# Single-residue replacements in a nanobody designed against an HMA domain-containing protein

Target, from an HMA domain-containing protein of a Dehalococcoidia bacterium: MTMQLVERADTVRVTAGPFRTFSQIAEFQTTVARLQGVSSARIQSAQRGVLVLDVDYDGLVPLHVRLRELRDARWTQVQAAEDAVEIAVA

Starting nanobody (VHH): QVQLQESGGGLVQAGGSLRLSCAASGRTSDIFQMGWYRQAPGKERELVATISGGGRTSYADSVRGRFTIARDNAKNTVYLQMNSLNPEDTAVYYCNALLADYAEFSILNYWGQGTQVTVSS

The two are predicted to dock like this:
């Protein structure tokens, strides 16, 4: 049982946007920080409303799956690659 | 530019309390979030608490119920009240400020120099 479930899941880079307000960015960060398995959600940058957030995550379910479960009408797409997640916001 | 100055760190026995302060100076009117992070030896820096300009707070699960973040707008100062401390809270605590750049719709990220908190058993 040496599956990759816990191997390198310490930091996932989440790129999300474009957001329309700084309040939306703060709300997104807080929502991610409260997810089970998340110990930290740090804003690395934001440019033209596109947020880059580094998320320390050690849950068994991939982070993008958790994010899709929180999906609301503002999130049009959630895509994942290796240790990165991209979220399009309408 | 924003400068952040932490104070209030030190040595405290388990079960004790400590209050950290972070004074912000410079371009403080555009700060939309402040927070505290901590880094123990050999670990990644982790979020402890945040407070928005509107007063909304958020806490890491490991500190919820024991730590309280508060803001004094008149002094441009954010506080972290830490109660029921245990040795696992030992870390360098860093103040963070996020500034809104409305012209570019961008965030400017500022950090303090850190203050050591040591909890002895």
């Amino acid at each position: 049982m040496t599956m990759q479930l816990v191997e390198r899941a310490d930091t996932v880079r989440v790129t999300a946007g474009p957001f329309r307000t700084f309040s939306q960015i703060a709300e997104f960060q807080t929502t991610v920080a409260r997810l089970q398995g998340v110990s930290s959600a740090r804003i690395q940058s934001a440019q033209r409303g596109v947020l880059v957030l580094d998320v320390d995550y050690d849950g068994l379910v991939p982070l993008h799956v958790r994010l899709r479960e929180l999906r609301d009408a503002r999130w049009t797409q959630v895509q994942a690659a290796e240790d990165a997640v991209e979220i399009a916001v309408a | 530019q924003v400068q952040l100055q932490e104070s209030g760190g030190g040595l405290v026995q388990a079960g004790g309390s400590l209050r950290l302060s972070c004074a912000a100076s410079g371009r403080t009117s555009d700060i939309f979030q402040m927070g505290w992070y901590r880094q123990a030896p050999g670990k990644e820096r982790e979020l402890v608490a945040t407070i928005s300009g509107g007063g909304r707070t958020s806490y890491a699960d490991s500190v919820r119920g024991r730590f309280t973040i508060a803001r004094d707008n008149a002094k441009n100062t954010v506080y972290l009240q830490m109660n029921s401390l245990n040795p696992e809270d030992t870390a360098v605590y860093y103040c963070n400020a996020l500034l809104a750049d409305y012209a570019e719709f961008s965030i400017l990220n500022y950090w303090g120099q850190g203050t050591q908190v040591t909890v002895s058993s």

The site on the target comprised helix residues F22, I25, A26, Q29 and T30, strand residues S39, S40, R42, I43, A46 and Q47, and loop residues F19, R20, T21, R48 and G49. Numbering is sequential along each chain and follows no antibody scheme.

The starting nanobody engaged this site mainly through CDR3. Its E104, F105 and I107 formed backbone hydrogen bonds with the target segment from A46 to G49, while its A100, Y102, F105 and I107 gathered around target F22. In CDR1, Q33 formed a hydrogen bond with target Q29.

All structures and binding outcomes here were predicted by a computer model of the interface, and none was measured. Each mutant was compared with the reference, the best design up to that point, which was initially the starting nanobody.

## 1. T57S

The CDR2 replacement T57S left the ranking about unchanged. Neither threonine nor serine kept a stable contact with the target, so the lost methyl group probably had little role at the interface.

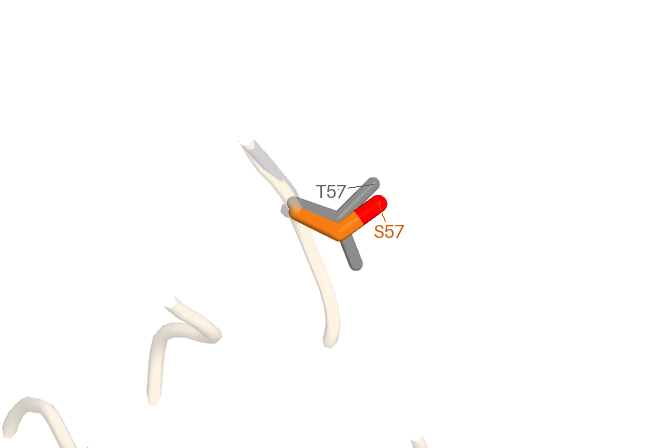
T57S, with the old binder overlaid on the new pose, the old side chain gray and the new one orange; target residues, blue in close-ups, are too distant to appear here. Only one of the repeated predictions is pictured each time, with dashes for its possible hydrogen bonds; the text counts only contacts that most of the models share.

## 2. S58V

S58V, also in CDR2, ranked about level with the reference. Serine had no persistent target contact, and valine only grazed target T30 and A33, apparently too lightly to matter.

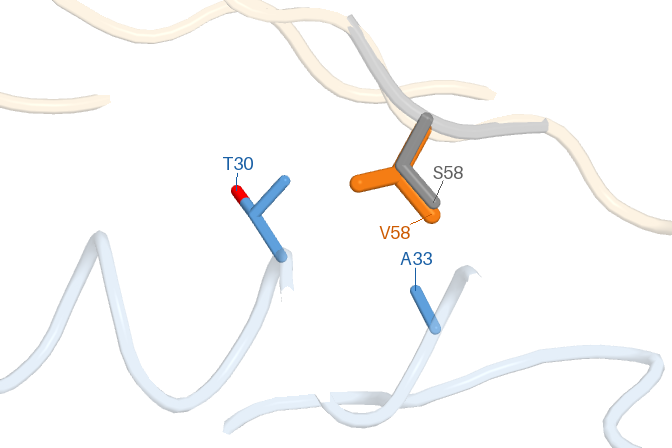
S58V near target T30 and A33, with the old binder overlaid on the new pose.

## 3. E104T

In CDR3, E104T was expected neither to help nor to hurt. Glutamate had bonded to target R48 backbone to backbone, an interaction that needs no particular side chain. This may explain the tolerance, although the mutant's pose was too uncertain to show whether the bond survived.

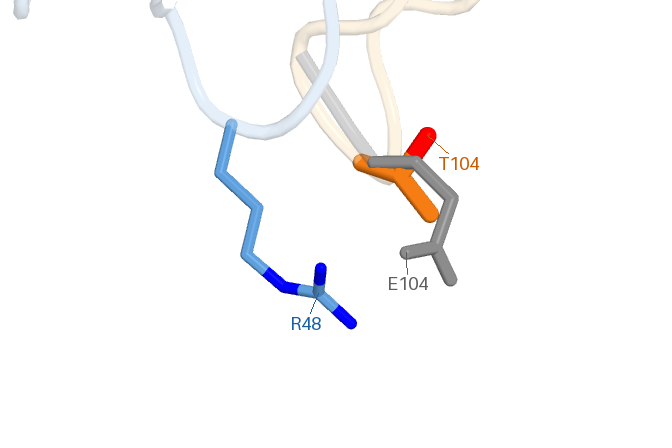
E104T beside target R48.

## 4. S106I

The CDR3 mutant S106I ranked lower. Serine had rested against target Q47, whereas the mutant could not be placed reliably. A larger, nonpolar side chain branched at its β-carbon may have fitted poorly where the two backbones ran close together.

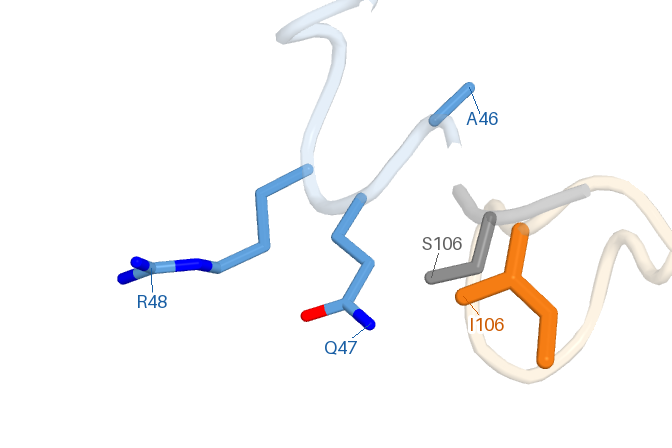
S106I with target A46, Q47 and R48.

## 5. L98I

L98I, near the start of CDR3, made no appreciable difference to the ranking. Isoleucine sat against target I43, which leucine had only brushed. Binder F32 also gained contact with target A26, and binder I107 with target S45, but these additions brought no predicted advantage and the replacement was not kept.

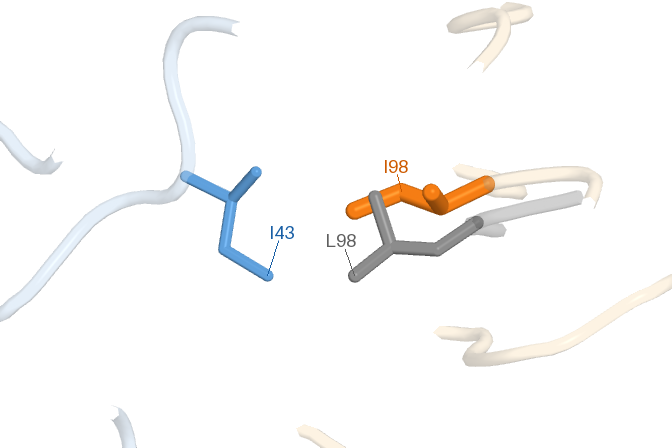
L98I beside target I43.

## 6. S106T

S106T was expected to hurt binding. In place of serine's defined contact with target Q47, the mutant gave an uncertain pose. Threonine keeps a hydroxyl but shares isoleucine's β-branch, which suggested that shape mattered more than lost polarity.

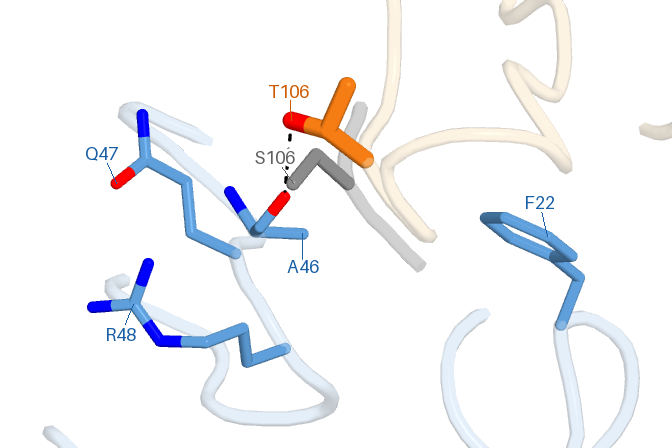
S106T with target F22, A46, Q47 and R48.

## 7. S106N

With S106N, the nanobody ranked about the same as the reference. Asparagine preserved the contact with target Q47 and added a hydrogen bond to the backbone of target R48. Tolerance of this larger residue, which has no β-branch, was consistent with branching being the difficulty at position 106. Serine was retained.

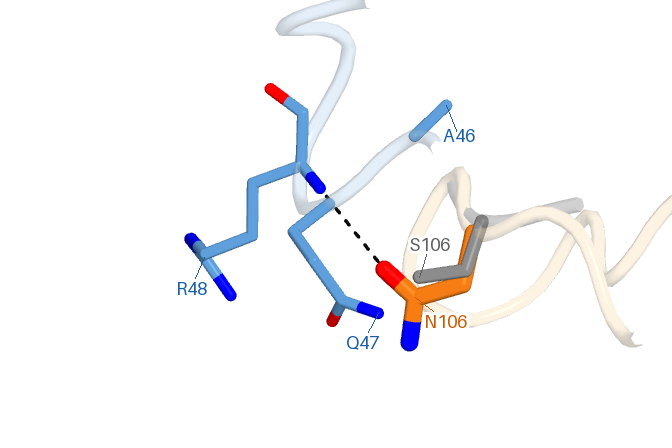
S106N with target A46, Q47 and R48.

## 8. F105E

The CDR3 replacement F105E lowered the ranking. Phenylalanine had nestled among target F19, R20, T21, F22, I25, R48 and G49, with backbone hydrogen bonds to R48 and G49. No dependable pose emerged for glutamate. Despite the nearby arginines, a charged group was probably costly to bury in this pocket.

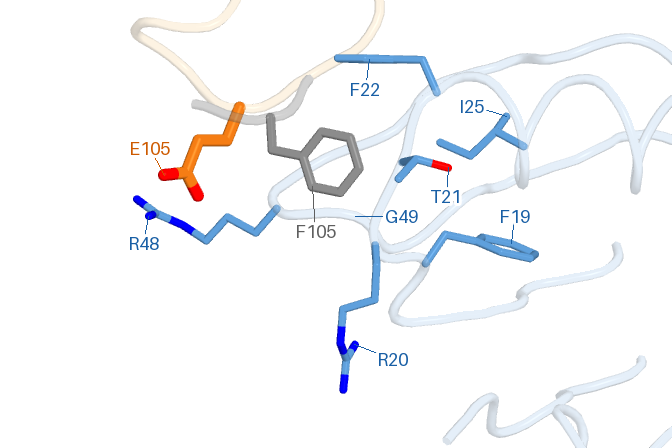
F105E overlaid on the earlier design's pose, with target F19, R20, T21, F22, I25, R48 and G49.

## 9. Y102W

Y102W, in CDR3, ranked below the reference. Tyrosine had lain against target F22, and the placement of the tryptophan mutant was uncertain. The larger indole ring may not have suited the space beside F22.

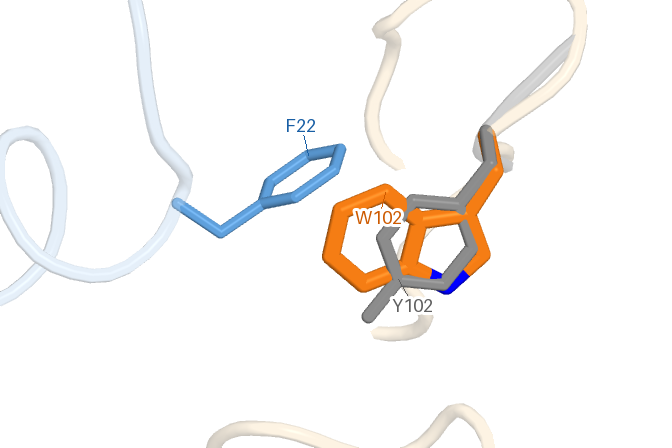
Y102W beside target F22.

## 10. F105M

F105M ranked higher and became the reference. Methionine kept the contacts with target R20, T21, F22, R48 and G49, along with the backbone hydrogen bonds, but gave up those with F19 and I25. Next to it, binder S106 exchanged its contact with target Q47 for a hydrogen bond to the R48 backbone. A flexible, nonpolar side chain may have occupied the pocket while letting CDR3 settle better against the target loop than the rigid ring had allowed.

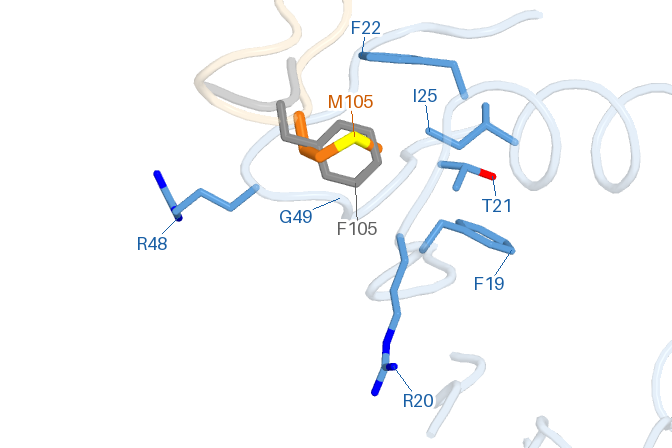
F105M among target F19, R20, T21, F22, I25, R48 and G49.

## 11. Y102F

On the new reference, Y102F was expected to hurt. Phenylalanine met target F22 as tyrosine had, so the contacts did not explain the result. Taken with Y102W, it suggested that both the size and the hydroxyl of tyrosine mattered.

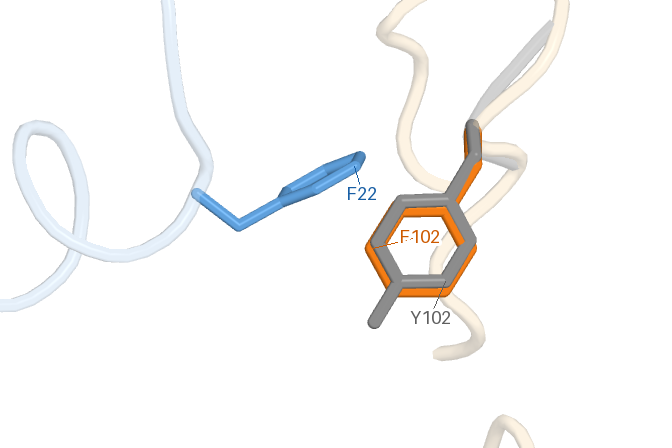
Y102F beside target F22.

## 12. L98Y

The L98Y mutant ranked lower. Leucine lay against target I43 in this reference, and tyrosine kept that contact while adding a hydrogen bond to the I43 backbone. New hydrogen bonds also joined binder T57 to target R34 and binder D61 to target S39, but binder I107 lost contact with I43. The bulky ring may have shifted the nanobody, trading useful nonpolar packing for less valuable polar contacts.

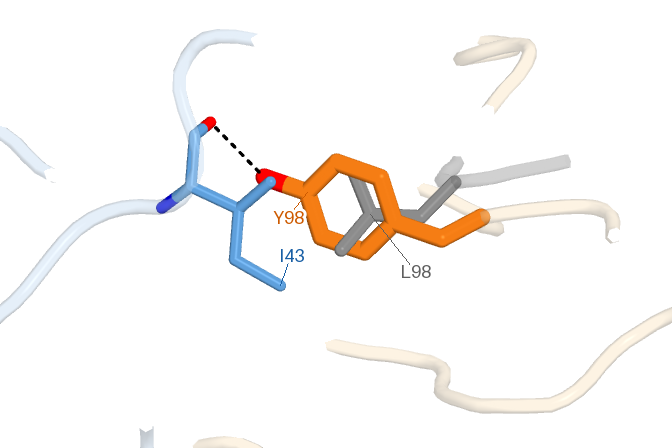
L98Y beside target I43.

## 13. I107L

The CDR3 replacement I107L was expected to help greatly and was carried forward with F105M. Like isoleucine, leucine contacted target F22, I43 and A46 and formed a backbone hydrogen bond with A46. It lacked the contact with target I25 that isoleucine had made in the reference, so the contacts alone did not account for the gain. Moving the branch one carbon farther from the backbone may have improved the fit between the target's helix and strand.

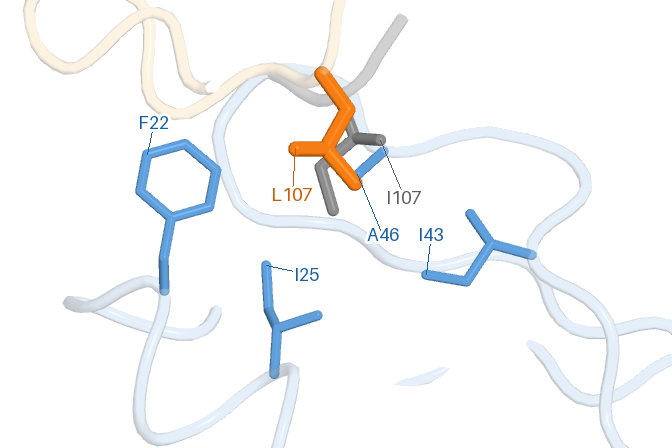
I107L among target F22, I25, I43 and A46.

## 14. L107N

L107N ranked far lower. Leucine had covered the nonpolar patch of target F22, I43 and A46, whereas the mutant had no reliable pose. Asparagine resembles leucine in outline but ends in a polar amide, which pointed to a need for hydrophobicity as well as shape.

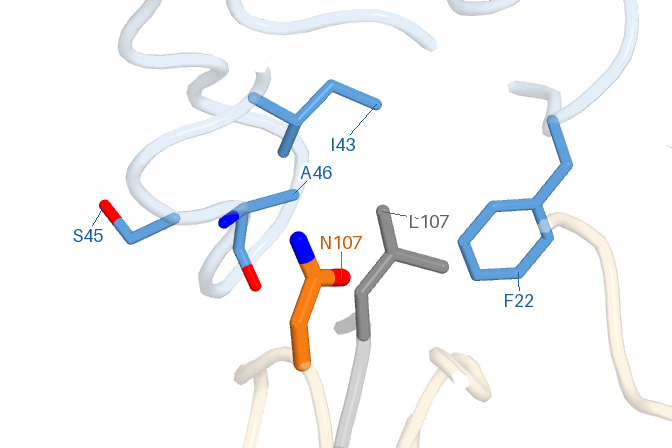
L107N overlaid on the earlier design's pose, with target F22, I43, S45 and A46.

## 15. M105E

M105E was expected to hurt severely. Glutamate retained the backbone hydrogen bonds to target R48 and G49, but its packing was confined to R48, and methionine's contacts with R20, T21 and F22 were gone. Backbone pairing thus appeared insufficient without a nonpolar side chain in the pocket, in agreement with F105E.

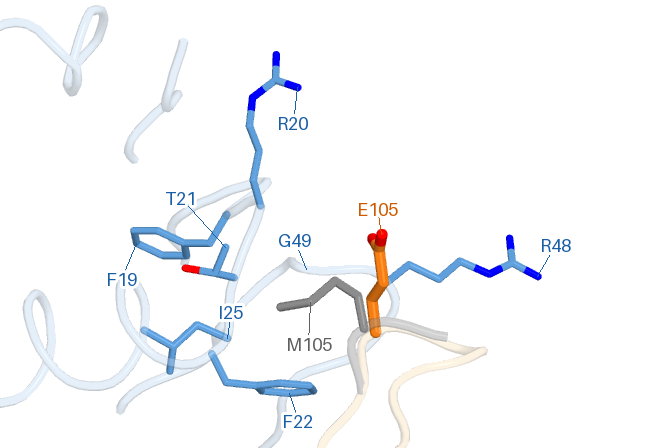
M105E among target F19, R20, T21, F22, I25, R48 and G49.

## 16. A100R

A100R, in CDR3, ranked higher and joined F105M and I107L in the reference. Both alanine and arginine contacted target F22, and no new partner appeared. Arginine can offer an aromatic ring a longer aliphatic surface or a cation–π interaction, although the contacts did not establish either as the cause.

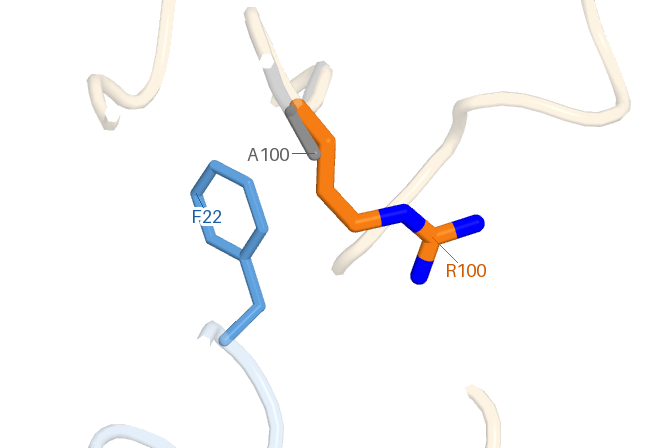
A100R beside target F22.

## 17. D101V

At the next CDR3 position, D101V ranked lower. Aspartate and valine each made only glancing contact with target F22, which left the outcome unexplained. Aspartate may have supported the shape of the loop or been better suited to solvent exposure.

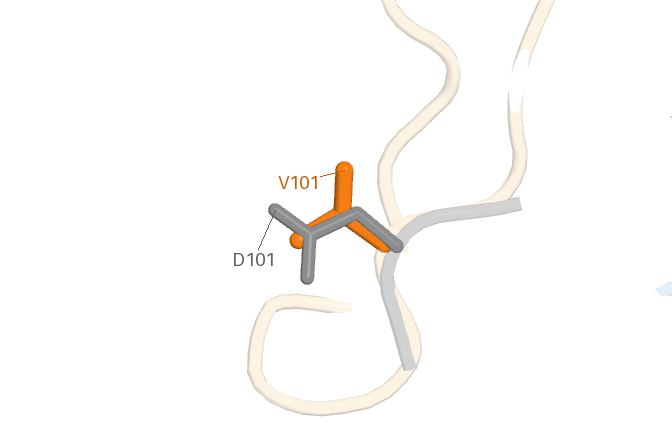
D101V, with no target residue near enough to be drawn.

## 18. L107Y

L107Y fell far below the reference. Tyrosine maintained the contacts with target F22, I43 and A46 and the backbone bond to A46. However, binder F32 lost contact with target F22 and A26, and binder L98 with target I43. The larger ring probably held these neighbouring parts of the nanobody away from the target.

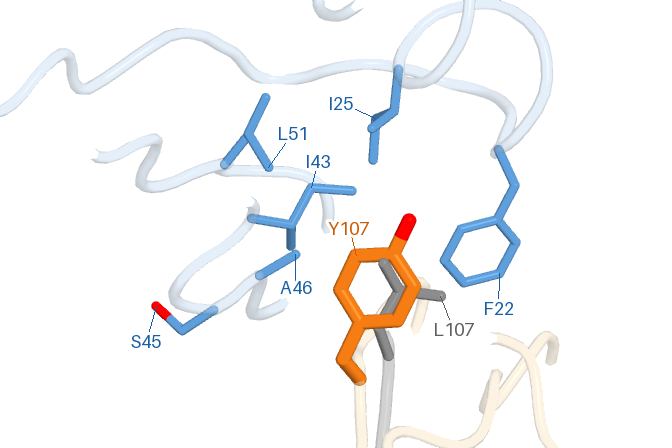
L107Y among target F22, I25, I43, S45, A46 and L51.

## 19. M105Y

The M105Y mutant ranked much lower. Tyrosine reproduced methionine's contacts and added hydrogen bonds to the backbone of target T21 and F22, so no lost interaction explained the drop. The cost of accommodating a rigid ring and removing water from its hydroxyl may have outweighed the new bonds.

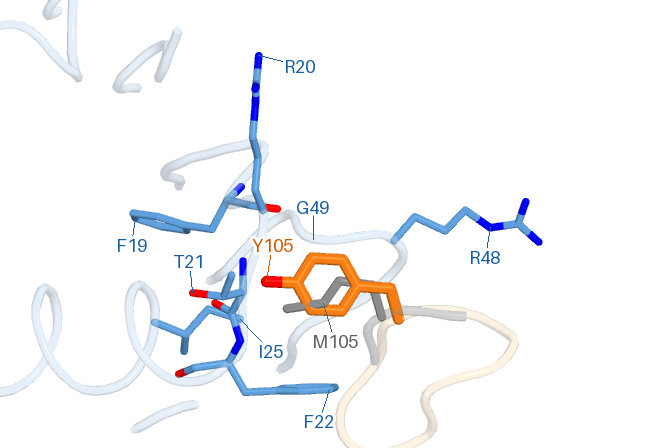
M105Y among target F19, R20, T21, F22, I25, R48 and G49.

## Final design

The best design overall had the sequence: QVQLQESGGGLVQAGGSLRLSCAASGRTSDIFQMGWYRQAPGKERELVATISGGGRTSYADSVRGRFTIARDNAKNTVYLQMNSLNPEDTAVYYCNALLRDYAEMSLLNYWGQGTQVTVSS

It carried A100R, F105M and I107L, ranked far higher than the starting nanobody, and had a confidently predicted interface.

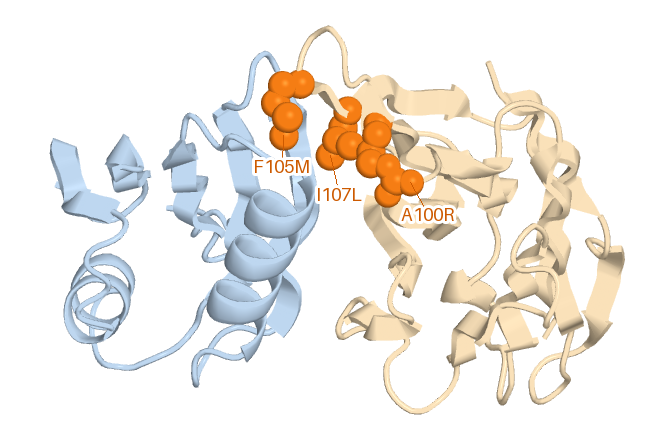
The final complex, with the target pale blue, the binder pale orange and the side chains of A100R, F105M and I107L as orange spheres.

## What the predictions favored

The predictions favored a CDR3 that hydrogen-bonded to the target backbone at A46, R48 and G49 while surrounding target F22 with side chains. Binder positions 105 and 107 mattered most, and each preferred a medium-sized nonpolar residue. Methionine at 105 suited the pocket between target R20–F22 and R48–G49, and leucine at 107 suited the patch formed by target F22, I43 and A46.

Around these anchors, the preferred binder residues were arginine at 100, aspartate at 101, tyrosine at 102, and serine or asparagine at 106. Position 104 accepted glutamate or threonine, and position 98 accepted leucine or isoleucine beside target I43. Binder F32 lay against target F22, A26 and I43, and framework L47 against target R42, but neither position was varied.

The predictions disfavored glutamate at 105, asparagine at 107, tyrosine at 98, 105 or 107, β-branched residues at 106, valine at 101, and phenylalanine or tryptophan at 102. Extra contacts and hydrogen bonds were a poor guide to ranking, which appeared to depend more on well-fitting nonpolar side chains that left the surrounding interface intact.